What a nanobody needs against the acidic loop of a DWNN domain

The target here is the DWNN domain-containing protein from the fish Gouania willdenowi, or possibly one domain of it, and the binder is a nanobody. The site poses a mixed chemical problem. Most of it is a polar loop crowded with glutamate and aspartate, which calls for positive charge and hydrogen bonds. Right beside it lies a small greasy patch of leucine and proline next to a histidine, which calls for nonpolar side chains. One binder surface has to serve both. The structures and the outcomes below are all computed, with each predicted complex judged at its interface, and none of it was measured in a lab.

Target sequence: MAHIHYKFSSKLSYATVVFDSPHITLSDLKNQIMGREKLRAADCDLQITSAQTKEEYTDDNDLIPKGSSVIVRRIPIIGGRSKSSKTHKV

Starting nanobody: QVQLVESGGGLVQPGGSLRLSCVASGFTVSSFGMNWFRQAPGKEREFVAGVWSLSGTTYYADSVKGRFTVSRDDAKNTVYLQMNSLKPEDTGVYYCKRMKRRGLPALWGQGTQVTVSS

Computed backbone of the complex, before any changes:
Amino acid sequence: MAHIHYKFSSKLSYATVVFDSPHITLSDLKNQIMGREKLRAADCDLQITSAQTKEEYTDDNDLIPKGSSVIVRRIPIIGGRSKSSKTHKV
Amino acid sequence: QVQLVESGGGLVQPGGSLRLSCVASGFTVSSFGMNWFRQAPGKEREFVAGVWSLSGTTYYADSVKGRFTVSRDDAKNTVYLQMNSLKPEDTGVYYCKRMKRRGLPALWGQGTQVTVSS
Repeated sequence: MAHIHYKFSSKLSYATVVFDSPHITLSDLKNQIMGREKLRAADCDLQITSAQTKEEYTDDNDLIPKGSSVIVRRIPIIGGRSKSSKTHKV
Repeated sequence: QVQLVESGGGLVQPGGSLRLSCVASGFTVSSFGMNWFRQAPGKEREFVAGVWSLSGTTYYADSVKGRFTVSRDDAKNTVYLQMNSLKPEDTGVYYCKRMKRRGLPALWGQGTQVTVSS
């Protein structure tokens, strides 16, 4: 079993995502974290940064190797996406 | 102005070898995680290999482990992908990517075509 250790920047300790491969894609990792933390994708996105390299995983198909530690920040999806965005001006 | 330029792609028979280069301009490659991705026609872009910033630790997708080697030449500001024992399923456009850091966006090259066909 492979593990990714994640910590929200607001918390003191790490939690763990477990999976059956040497790596996990960024999109799959976000989905597992949101499910475990009871977050909804309509309400927020997650910023995932390697604790080892300080670099952000930005593409859904970025590969995160087993044993990585990541720092998670919740990025709210508010106001501009649902009410005031340019896509709503007709 | 920052830029990544891939080269070294081509047509090769199964079992052959190619070496791809990714030359960086406007930044120092050792300061960033540098990755190779590939995309076959009709498929999603997939991770191939990467090298971590500073330490130079490397990691690979399972489909290429043992056949491909990523390396970094800091003096030439270049990342390489040595591809051995090539298979038809390795066919695709190969892209070099610089990972995002705070204040510095992720960066992609334009890609280089690799075709493995008898």

Numbering simply runs along each chain, so it won't match the usual antibody schemes. In the starting model, the binder's G33 and S53 hydrogen-bonded to the target's E55, the first through its backbone. K97 formed salt bridges with D59 and D62, while K100 paired backbone to backbone with E56. M99 sat against E55 and Y57. On the greasy side, W52 and Y59 both rested on P65, and F47 covered L63.

Let's talk about G33->T. It was predicted to hurt binding to the target, and by a wide margin, so the parent sequence stayed as it was. G33 is in CDR1, where its backbone hydrogen-bonded to E55. The threonine model gave no pose worth trusting, so the fate of that bond is unknown. A likely reason is size: threonine puts a side chain where glycine has none.

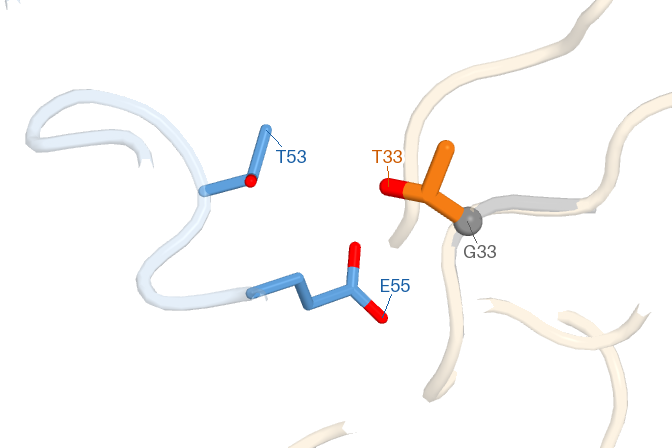
Close-up of G33->T near the target's T53 and E55, with the old side chain gray, the new one orange and target residues blue, the variant laid onto the earlier pose. Only one of the repeated predictions is pictured each time, with dashes for its possible hydrogen bonds; some don't hold up in repeat predictions, and the text doesn't count them.

N35->S was expected to weaken binding severely, and the parent sequence was kept. N35, also in CDR1, had no steady contact with the target to begin with. Serine is smaller and still polar, but its pose couldn't be relied on either. The contacts don't explain the size of this drop.

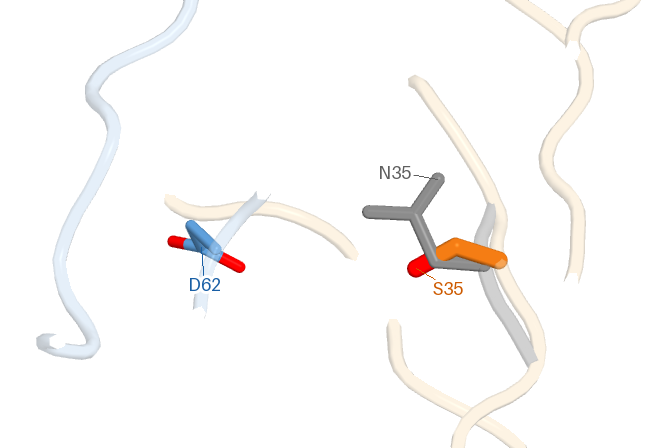
Close-up of N35->S near the target's D62, laid onto the earlier pose.

The G33->N + S53->L variant — a drop; it was predicted to bind the target worse. Both positions had hydrogen-bonded to E55, G33 through its backbone and S53, in CDR2, through its side chain. Leucine can't make a side-chain hydrogen bond, which may have cost something at E55, but the new contacts were too uncertain to confirm it. Nor can the loss be divided between the two substitutions. The parent sequence didn't change.

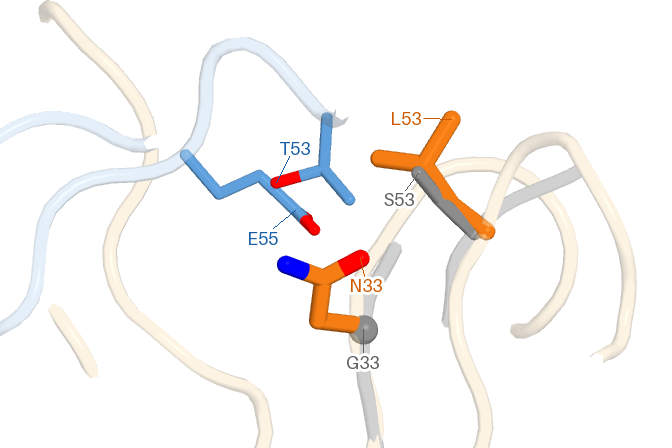
Close-up of G33->N and S53->L near the target's T53 and E55, laid onto the earlier pose.

When introduced into this binder, S53->T + K100->E was predicted to impair binding to the target badly, and it was set aside. S53 had its hydrogen bond to E55. K100, in CDR3, paired with E56 through the backbone and lay against E56 and T58. Glutamate at 100 would put negative charge beside the target's own E56, so repulsion is a plausible cause. Still, the model settled on no clear pose, and threonine's share is unknown.

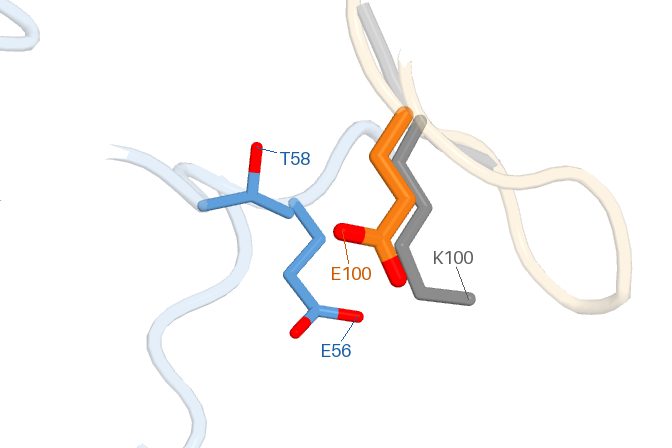
Close-up of K100->E near the target's E56 and T58, laid onto the earlier pose.

Let's talk about G33->L. The prediction was that it hurts binding to the target, again by a lot, and the parent sequence remained the starting one. Here the substitution was alone, trading glycine for a bulky nonpolar side chain beside charged E55. The bulk probably didn't fit, though no dependable contacts came out of the model to show it.

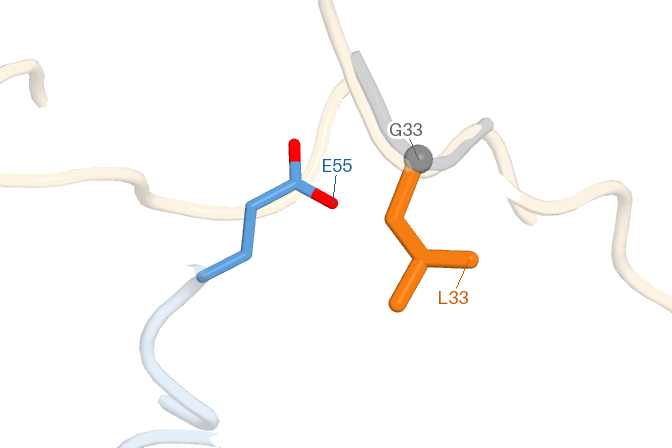
Close-up of G33->L near the target's E55, laid onto the earlier pose.

G33->R + S53->R was expected to weaken binding, and it wasn't carried forward. On paper, two arginines facing E55 sound attractive, since the charges are opposite. But they replaced a residue with no side chain and a small one that already hydrogen-bonded to E55. Two long side chains may simply have been too much to accommodate. The pose was unreliable, and the pair can't be untangled.

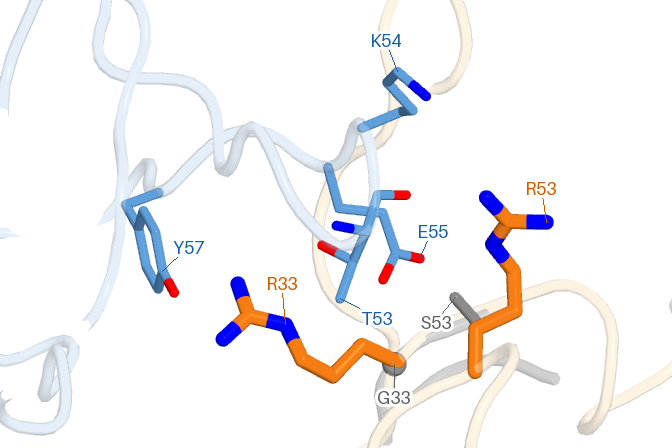
Close-up of G33->R and S53->R near the target's T53, K54, E55 and Y57, laid onto the earlier pose.

The G33->Y + K100->R variant — a drop; it was predicted to bind the target far worse, so the parent sequence held. K100->R keeps the positive charge near E56, so lost charge is an unlikely explanation. Tyrosine at 33 brings a large aromatic ring to the spot where glycine's backbone met E55, and size is again the simplest guess. With no firm pose, arginine can't be cleared of blame.

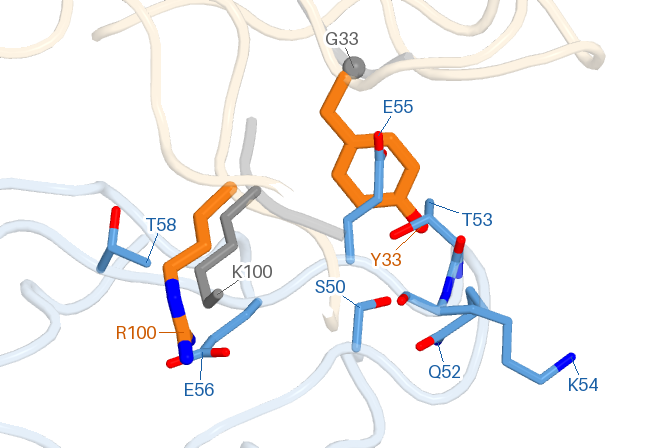
Close-up of K100->R and G33->Y near the target's T53, E55, E56 and T58, laid onto the earlier pose.

When introduced into this binder, M99->Y was predicted to impair binding to the target strongly, and it was dropped. M99 is in CDR3 and nestled against E55 and Y57. Tyrosine swaps a flexible chain for a rigid ring, which may suit that space less well. The contacts it would make instead weren't predicted with any confidence.

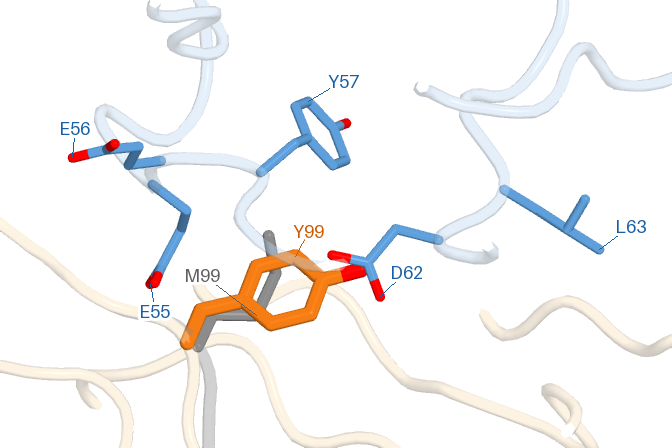
Close-up of M99->Y near the target's E55, E56, Y57, D62 and L63.

Let's talk about L54->I + Y59->L. Together they were predicted to help binding to the target, by a large margin, and both went into the parent sequence. Residue 54, in CDR2, had no steady contact before or after. Y59, also in CDR2, rested on P65; L59 covered both P65 and L63. A nonpolar side chain plausibly suits that greasy patch better than tyrosine with its polar hydroxyl. Elsewhere the model lost Y60's backbone hydrogen bond to H23 and the binder D62's contact with P22. The gain belongs to the pair, since neither substitution was tested alone.

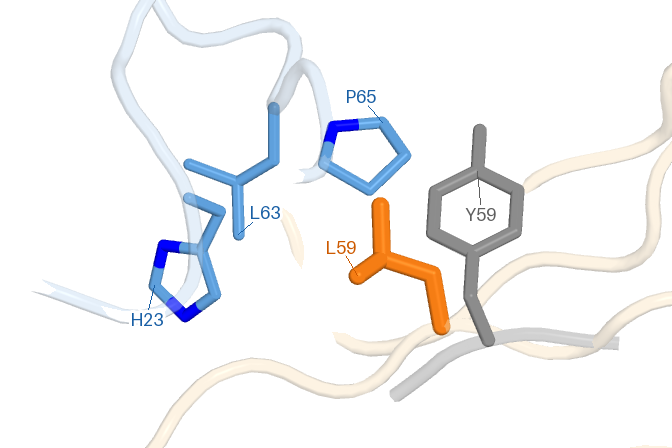
Close-up of Y59->L near the target's H23, L63 and P65.

S53->E was expected to weaken binding sharply, and the improved parent sequence was left alone. S53 had been hydrogen-bonding to E55. Glutamate there would set one negative charge against another, so repulsion is the likely reason. No contacts could be read with confidence for the new side chain.

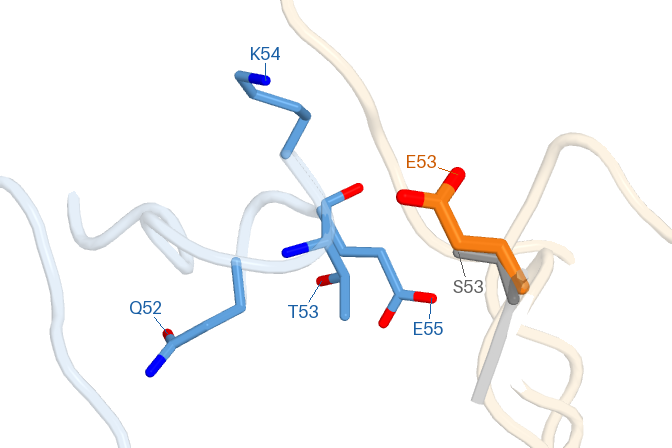
Close-up of S53->E near the target's Q52, T53, K54 and E55.

The R101->K + A106->V variant — a keeper; it was predicted to bind the target better, and both substitutions joined the parent sequence. Both sit in CDR3. R101 lay against E55, and K101 did the same with its positive charge intact. A106 only grazed T58, and so did V106. The model even lost a hydrogen bond from K97 to T58. These contacts don't account for the improvement, and nothing separates the two substitutions.

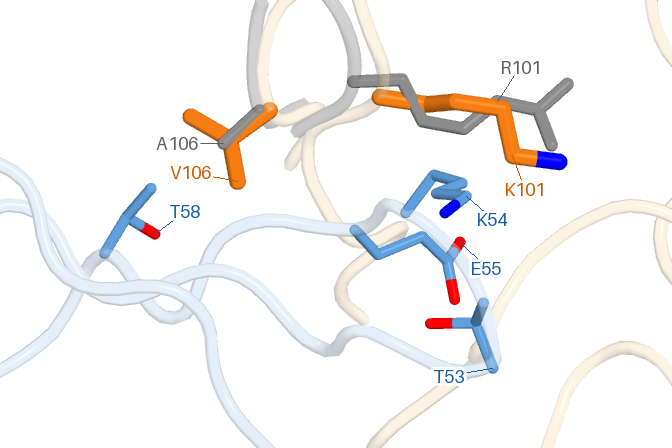
Close-up of R101->K and A106->V near the target's T53, K54, E55 and T58.

When introduced into this binder, N35->K + K97->L was predicted to impair binding to the target, and the parent sequence stayed put. K35 gained a salt bridge with the target's D62, where N35 had made only a passing contact. In exchange, K97, in CDR3, gave up its salt bridges with D59 and D62, and L97 touched nothing steadily. F37, R45 and F47 all picked up new contacts with those aspartates. Losing K97's charge between two acids may have outweighed all of that, but the design doesn't isolate it.

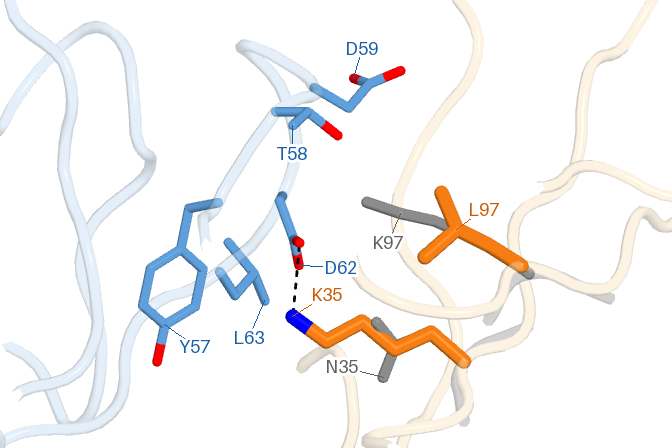
Close-up of N35->K and K97->L near the target's Y57, T58, D59, D62 and L63.

Let's talk about M99->Y + R102->Y. This was predicted to hurt binding to the target, very heavily, so neither was adopted. The contacts look harmless: Y99 still lay against E55 and Y57, as M99 had, and Y102 rested on K54, which R102 had only brushed. The contact list therefore doesn't explain the loss. M99->Y alone also did badly in the earlier parent sequence, so it's a reasonable suspect, but Y102's part is open.

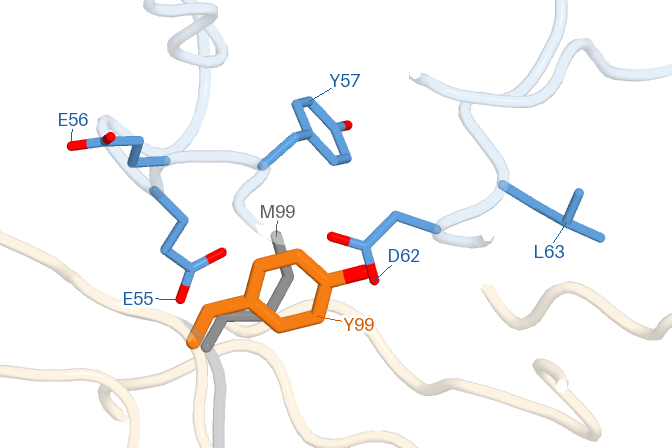
Close-up of M99->Y near the target's E55, E56, Y57, D62 and L63.

M99->I + K100->R was expected to weaken binding by a wide margin, and the parent sequence was retained. M99 contacted E55 and Y57, while K100 held E56 by a backbone pairing and a salt bridge. Isoleucine is nonpolar like methionine but branched and stiffer, and arginine keeps the charge, so neither polarity nor charge offers an easy answer. The new pose was too vague to say more.

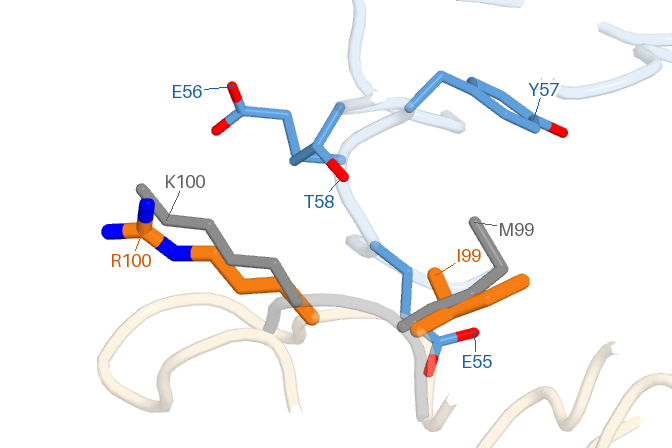
Close-up of K100->R and M99->I near the target's E55, E56, Y57 and T58, laid onto the earlier pose.

The G33->D variant — a drop; it was predicted to bind the target much worse, and glycine stayed. This time the model was readable. D33 kept the backbone hydrogen bond to E55 and lay against it, but that brought its negative charge close to E55's own. Repulsion probably added to the general trouble with side chains at this position.

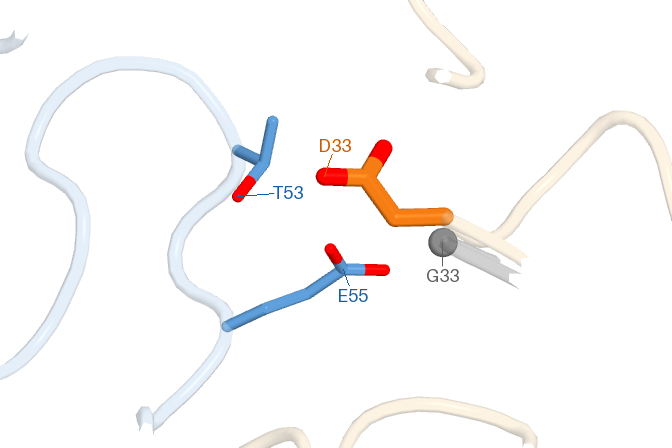
Close-up of G33->D near the target's T53 and E55.

When introduced into this binder, W52->I was predicted to improve binding to the target, and it was carried forward. W52, in CDR2, had rested on P65, while I52 made only light contact with T53 and P65. Isoleucine is smaller and still nonpolar, so the large ring was evidently not essential in the model. Why less contact should score as stronger binding isn't clear from the contacts.

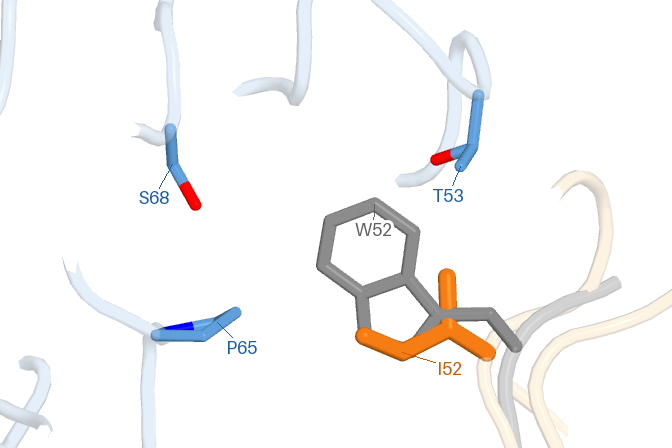
Close-up of W52->I near the target's T53, P65 and S68.

That last parent sequence was the best overall, carrying W52->I, L54->I, Y59->L, R101->K and A106->V. Its predicted binding was far better than that of the starting nanobody.

Final nanobody: QVQLVESGGGLVQPGGSLRLSCVASGFTVSSFGMNWFRQAPGKEREFVAGVISISGTTLYADSVKGRFTVSRDDAKNTVYLQMNSLKPEDTGVYYCKRMKKRGLPVLWGQGTQVTVSS

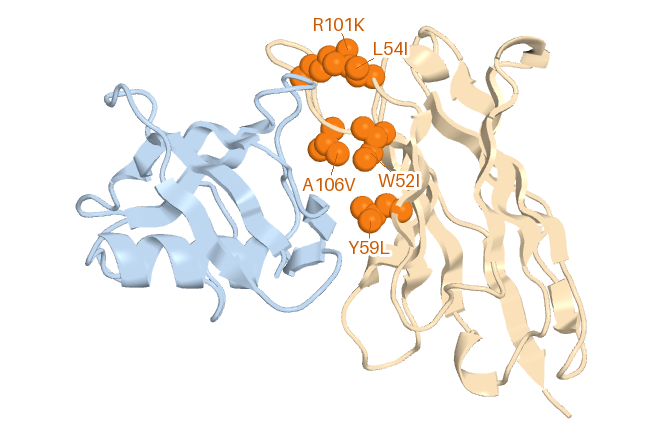
The whole final complex, with the target pale blue, the binder pale orange and the side chains that differ from the start shown as orange spheres.

So what does this target want? In the final model, the acidic loop was held by positive charge and hydrogen bonds. K97 reached D59 and D62, K100 paired with E56, K101 lay against E55, and G33 and S53 hydrogen-bonded to E55. The predictions favor leaving most of this alone. Keep glycine at 33: threonine, leucine and aspartate each failed there alone, and asparagine, arginine and tyrosine failed in company. Keep serine at 53, and above all avoid glutamate, the one replacement tested by itself.

In CDR3, the predictions favor methionine at 99, since tyrosine failed alone and isoleucine failed alongside K100->R. Lysine is the safer choice at 97 and 100, though every change at those two came with a partner, so that advice is softer. Lysine at 101 kept the contact with E55, but its gain was shared with valine at 106. N35 is worth keeping too, for reasons the contacts don't reveal.

The greasy patch wants something different. L59 covered H23, L63 and P65 in the final model, so a nonpolar side chain is favored there, with the caveat that it arrived together with I54. At 52, the smaller isoleucine was favored over tryptophan. The broad lesson is to match the chemistry of each half: positive charge and small hydrogen-bonding residues by the acids, modest nonpolar side chains by L63 and P65. Avoid adding negative charge near E55 or E56, and don't assume that more contact, or even an extra salt bridge, means stronger predicted binding.